Reading an antibody interface with a heavy-metal-associated domain

One aspartate, set among the acidic side chains of a helix, faces both a histidine and a lysine of our starting antibody Fv. It belongs to the target, a heavy-metal-associated domain-containing protein from Eubacteriales. Nothing here is measured: every structure and every effect on binding is a computed prediction.

The target sequence: MTKYKIKIDGMGCQKCVDNVERAFAGDGRIKQYEVKVGEAIVECDLTKEELKDLIDDAGYDLETVEEIEKM

The starting Fv: VH: QVQLKQSDAELVKPGASVKISCKASGYTSNSHLMHWVKQKPEQGLDWIGYIGPESGSIKYNEKFKDKVTLTADKSSSTASMHLNSLTSEDSAVYFCKRKEDRLRYWGQGTTLTVSS VL: DILMTQSHKFMSTSVGDRVSITCKASQDIYLPVAWYQQKPGRSPKVLIYSASNRYTGVPDRFTGSGSGTDFTLTISNVQSEDLTDYFCQQTIVPPFTFGVGTKLELK

This is the structural model for those sequences.
Amino acid sequence: MTKYKIKIDGMGCQKCVDNVERAFAGDGRIKQYEVKVGEAIVECDLTKEELKDLIDDAGYDLETVEEIEKM
Amino acid sequence: QVQLKQSDAELVKPGASVKISCKASGYTSNSHLMHWVKQKPEQGLDWIGYIGPESGSIKYNEKFKDKVTLTADKSSSTASMHLNSLTSEDSAVYFCKRKEDRLRYWGQGTTLTVSS
Amino acid sequence: DILMTQSHKFMSTSVGDRVSITCKASQDIYLPVAWYQQKPGRSPKVLIYSASNRYTGVPDRFTGSGSGTDFTLTISNVQSEDLTDYFCQQTIVPPFTFGVGTKLELK
């Protein structure tokens, strides 16, 4: 279980926030999340590579990933 | 710009094992998952699994878990799929695929024929 | 596992027509759906990702739509090179399942 701070490119509006939130909500490996325009805090059992793939499938680009807490 | 080059077609006997490789070239960014897909003639596509070459993370489709082993060699930019205990049901075209910054790349496919 | 159902294995059309290919998910997946085109002997080519995002270089006549469970690939002004196979795929949760495909044929 890892807590990440991520920056997401292509995410310019509240509709984009909603889209990412729904992608997170649909993945059982995502435990908790807070999404804002252009960024998110996410607690999950995913690697950086897996997060990038998930964000890509939602239609956006994962720009940076910062590991801020291991649990 | 990224190209995925797969190993050549294989003709093998039942009970044998085989390795299918996928080499990425033109690739300069962060490591990305390599996915594998099976396609039998006149059937749909089956997602086999993925491997993250940098993290070593692997996810298998449960139906392939006992058939397939995925590996990756970051230094050669090559991912490999090992299939064991081959039967005629394993005869198919196998593809590697990768997603990178909204770009999607597929290998050319590797035809595996398991013949008695 | 999420089942992706393409109800028509074959569809007939004419050059210049408008055709819609459907794909239904067995549960709500919202948006992560991809559409692929595959010509005989070739690897799949992505047309659409995230239900409606046209992939780079894909002609404007290809349009993806839908959300939740019901997804559609629409081809307007069908060209002769479009008479081939089309697959949908859900990309939200592993296993990332595909539809069985729809072959678009000349009427």

Antibody residues are marked VH or VL and numbered sequentially along each chain. Each trial alters the template, meaning the best design so far.

Does VH L33Y+E100K loosen the antibody's hold on the target? Yes, the predicted hold is greatly reduced. In the template, VH L33 of CDR-H1 rests against target E49, E50 and D53, while VH E100 only grazes target D56. The variant cannot be placed reliably. Tyrosine may crowd the helix, but we cannot tell which substitution is responsible.

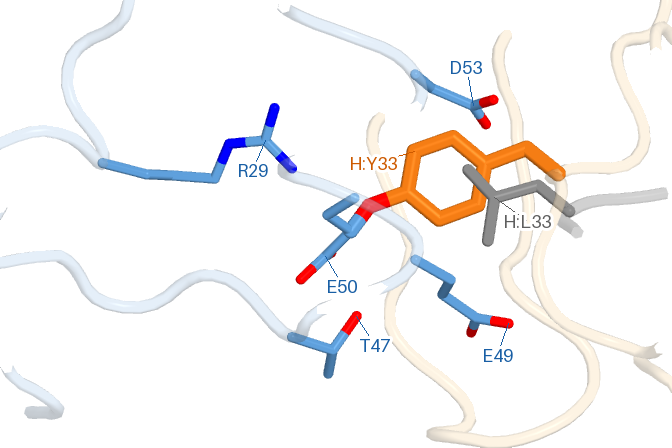
VH L33Y near target E49, E50 and D53, with the old side chain gray, the new one orange and target residues blue. Here and below, any dashes link polar atoms that lie close in one sampled model; the text counts only contacts that most of the models share.

Is the VL N53S variant a stronger or weaker binder than the template? Neither: it is predicted to be about on par, and is set aside. The CDR-L2 asparagine just brushes target G59, and serine makes no lasting contact, so there seems little to lose here.

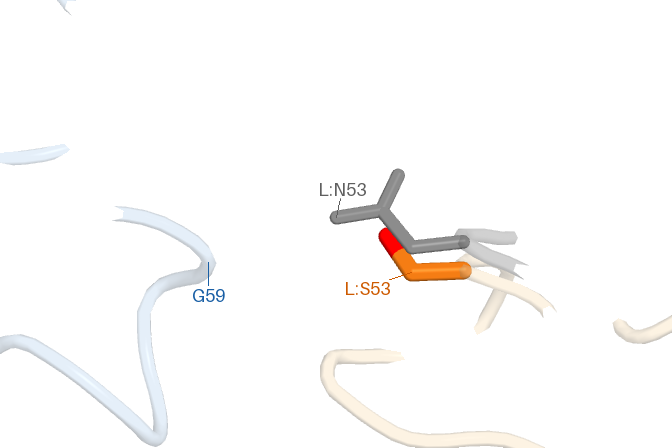
VL N53S beside target G59.

Any binding penalty from VH S57H+K99Y? Yes, a penalty is predicted. VH S57 skims target T47, E49 and E50, whereas VH K99 in CDR-H3 forms salt bridges with target D53, our opening aspartate, and D57. Losing that positive charge is the likelier cause, though the substitutions come together and the variant's binding geometry is uncertain.

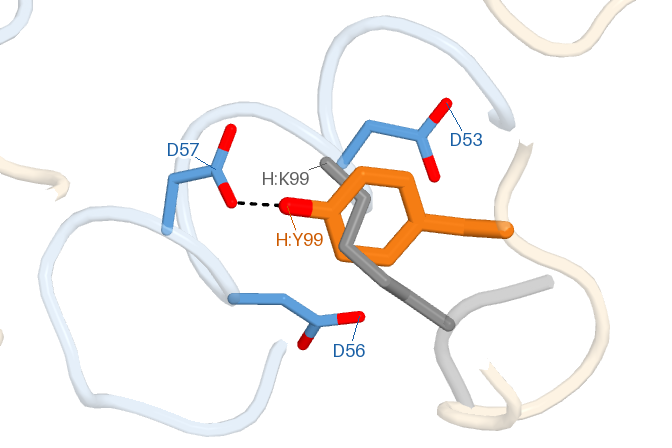
VH K99Y with target D53, D56 and D57.

What happens to binding if we go with VH Y50F + VL L31F? Predicted binding gets much weaker. VH Y50 in CDR-H2 hydrogen-bonds to target R29 and E50, and VL L31 lightly touches target N19. No dependable complex emerges. Phenylalanine lacks tyrosine's hydroxyl, which suggests lost hydrogen bonds, but the added bulk in VL could also matter.

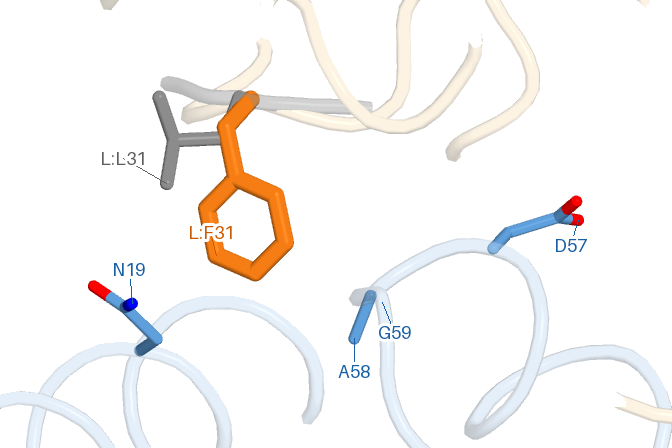
VL L31F, laid onto the earlier design's pose, near target N19, D57, A58 and G59.

May I ask whether VL V93F reduces the hold? Yes, the modelled hold is reduced. This CDR-L3 valine grazes target G26 and D27. Phenylalanine settles against G26, and VL I92 gains contact with target A23. However, VH R102 loses its backbone hydrogen bond to target D56, and VH D101 now lies near that same negative charge. Extra local packing may come at a cost across the interface.

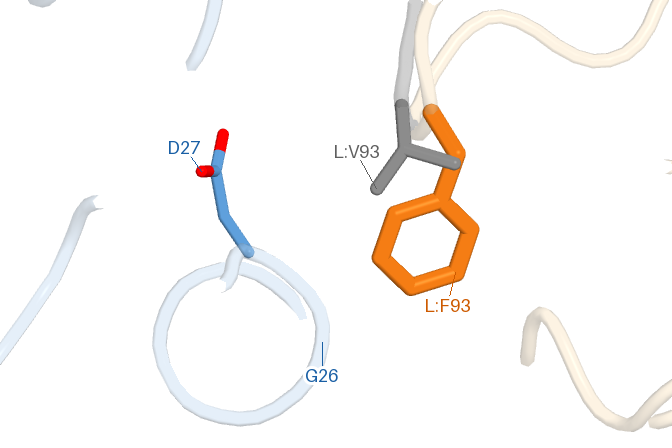
VL V93F next to target G26 and D27.

Does VH Y50F + VL S50G make a stronger or weaker binder than the template? Far weaker, by prediction. The pair removes two hydroxyls: that of VH Y50, which bonds to target R29 and E50, and that of VL S50, which bonds to the backbone of target A58. There is no trustworthy pose to inspect. Both variants containing VH Y50F fare badly, casting suspicion on it without isolating it.

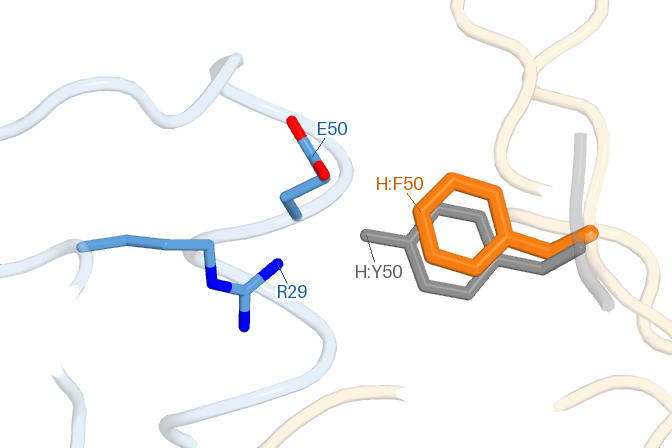
VH Y50F with target R29 and E50.

Is there a cost to binding from VL V93A? None; it brings a predicted bonus and joins the template. Alanine keeps a faint touch on target G26 and gives up the one on D27. These contacts do not explain the gain, though the contrast with phenylalanine suggests that a small side chain suits this target loop.

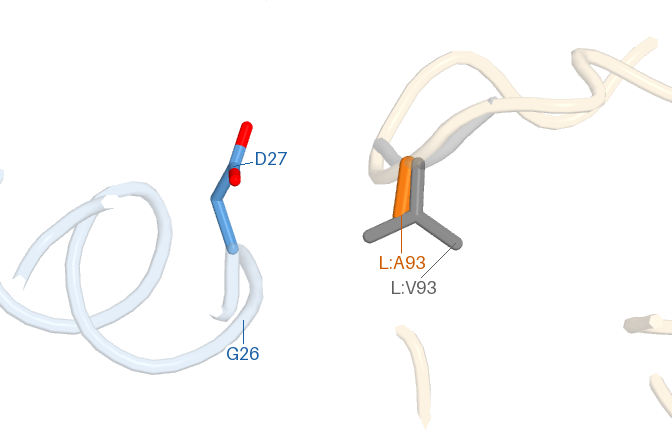
VL V93A next to target G26 and D27.

What becomes of binding with VL Y30H? It is predicted to improve, and we carry the histidine forward. In the current template, this CDR-L1 tyrosine hydrogen-bonds to target N19 and lies against both N19 and R22. Histidine keeps the bond and the R22 contact but no longer presses on N19. Perhaps the smaller ring does the same polar job with an easier fit.

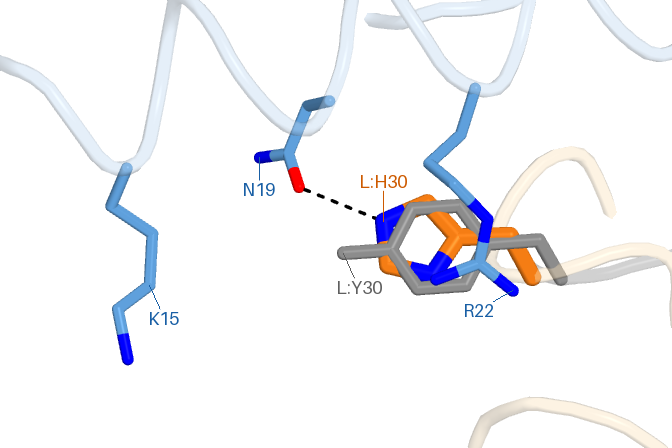
VL Y30H among target K15, N19 and R22.

Would you say VH E54Y weakens the grip on the target? It does, and the computed loss is large. VH E54 in CDR-H2 leans on target E49 and makes a backbone hydrogen bond to it. Removing one of two neighboring acids sounds helpful, yet the variant finds no convincing placement. The ring might disturb the loop, but we have no new contacts to confirm that.

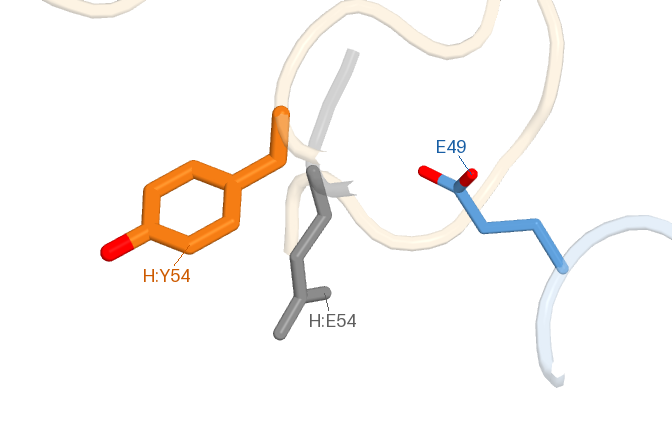
VH E54Y beside target E49.

Is VH D101H + VL S50V stronger or weaker than the template? Stronger in the prediction, so both substitutions are kept. VH D101 places a negative charge near target D61; histidine replaces that likely repulsion with a hydrogen bond and close packing. VL V50 trades serine's bond to the backbone of target A58 for nonpolar contact with that alanine. Both changes make chemical sense, and neither can claim the credit alone.

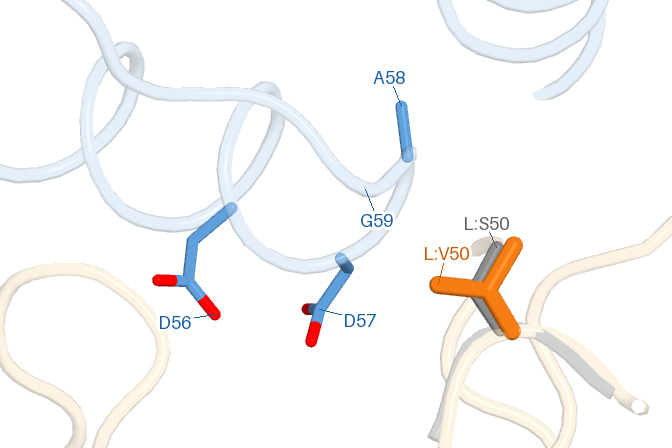
VL S50V near target D56, D57, A58 and G59.

Any penalty from VH H32N? None is predicted, and no bonus either, so the template stands. Like histidine, asparagine sits against target K52, and it adds a hydrogen bond there. Meanwhile VH S31 loses its backbone bond to the same lysine, so gain and loss may cancel.

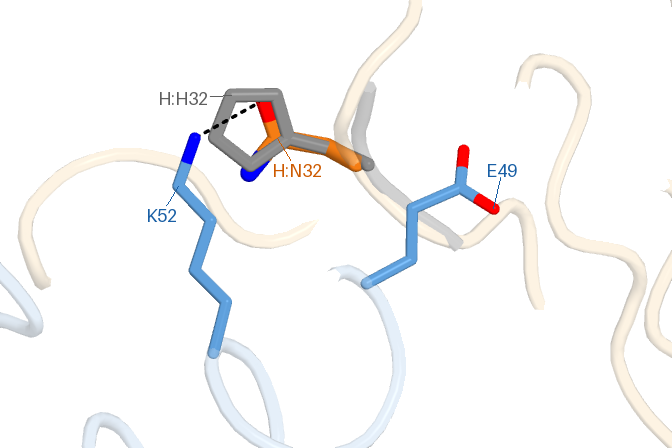
VH H32N with target E49 and K52.

What happens if we choose VH G52I? Modelled binding weakens sharply. Glycine scarcely meets target E49, while isoleucine presses on E49 and E50. But VH S31 loses its backbone bond to target K52, VH H32 its packing on that lysine, and VH L33 its contact with target E50. The branched side chain seems to wedge CDR-H1 away from the helix.

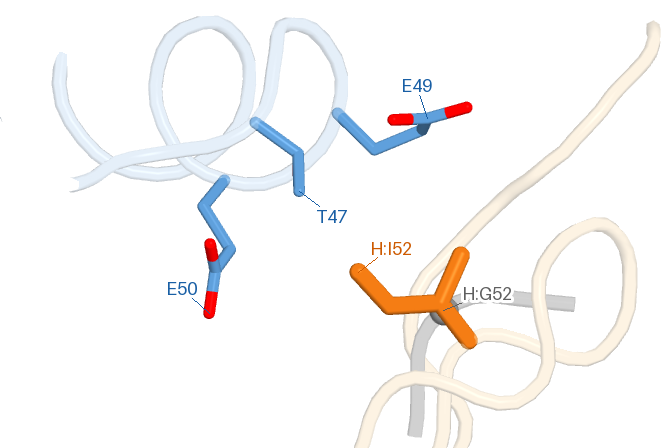
VH G52I near target T47, E49 and E50.

Does VL I92S lessen the hold, do you think? No, the predicted hold is essentially unaffected, and isoleucine stays. Its packing against target G26 gives way to serine's glancing contact with G26 and D27. VL P32 now meets target D57, which may compensate.

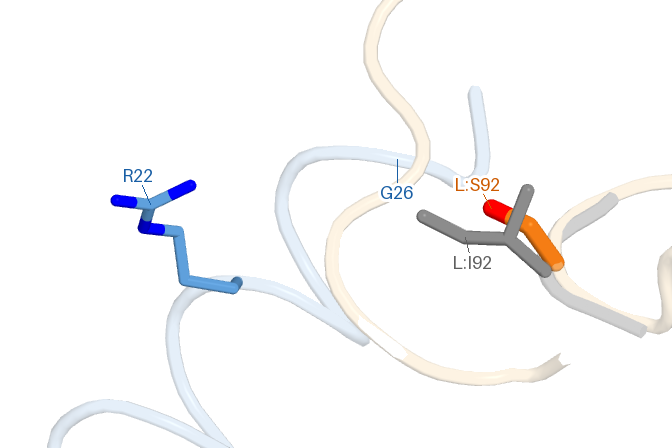
VL I92S with target R22 and G26.

Should we expect VH S57V+R104K to bind more strongly or more weakly than the template? More weakly, the prediction says. Valine fits against target T47 and E50, which serine only skims. But VH R104 has a salt bridge to target D56, whereas lysine hardly reaches D56 or D57, and the bridge from VL D28 to target R22 also disappears. Lysine's shorter reach may be to blame, though neither substitution is tested alone.

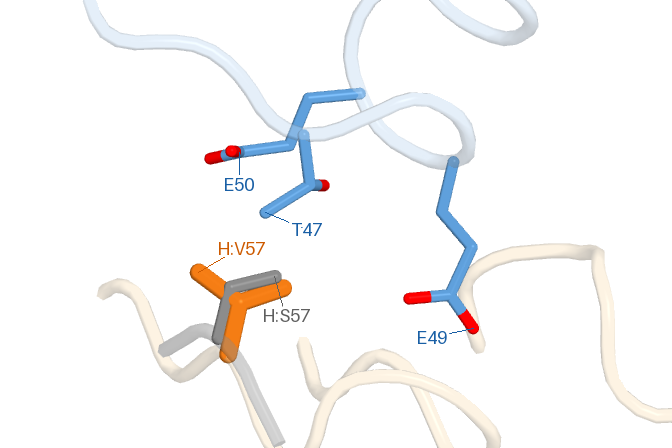
VH S57V near target T47, E49 and E50.

Does binding pay a price for VL D28L? No price is predicted, nor any reward, so the template is unchanged. Aspartate's salt bridge to target R22 goes, and leucine finds no steady partner. That bridge apparently contributes little.

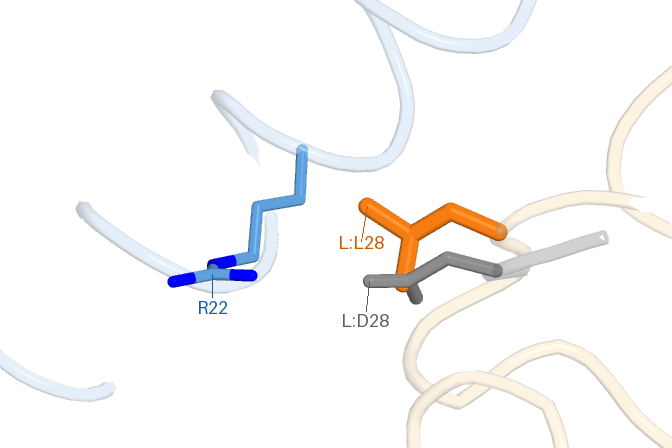
VL D28L beside target R22.

The best design overall carries VH D101H and VL Y30H+S50V+V93A. It is predicted to bind far better than the starting Fv, with a confidently modelled interface.

Its sequence: VH: QVQLKQSDAELVKPGASVKISCKASGYTSNSHLMHWVKQKPEQGLDWIGYIGPESGSIKYNEKFKDKVTLTADKSSSTASMHLNSLTSEDSAVYFCKRKEHRLRYWGQGTTLTVSS VL: DILMTQSHKFMSTSVGDRVSITCKASQDIHLPVAWYQQKPGRSPKVLIYVASNRYTGVPDRFTGSGSGTDFTLTISNVQSEDLTDYFCQQTIAPPFTFGVGTKLELK

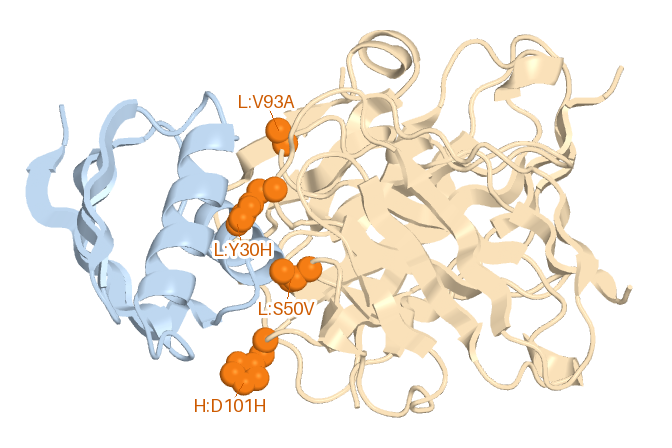
The whole final complex, with the target pale blue, the antibody pale orange and side chains that differ from the start as orange spheres.

So what does this target want? The predictions favor positive side chains facing its aspartates: VH K99 at target D53 and D57, VH R104 at target D56, and VH R102 at target D61. They favor keeping the close fit along the acidic helix, where VH L33 packs and VH S31, H35, Y50, E54 and S55 supply hydrogen bonds. Around that core, they prefer a small alanine at VL 93, a compact polar ring at VL 30 and, as a pair, histidine at VH 101 with valine at VL 50. VH 32 and VL 28, 53 and 92 each tolerate the one replacement tried. The predictions argue against bulk at VH 52 or VL 93, against tyrosine at VH 54 and, less certainly, against enlarging VH L33, removing the hydroxyl of VH Y50 or replacing VH K99 or R104.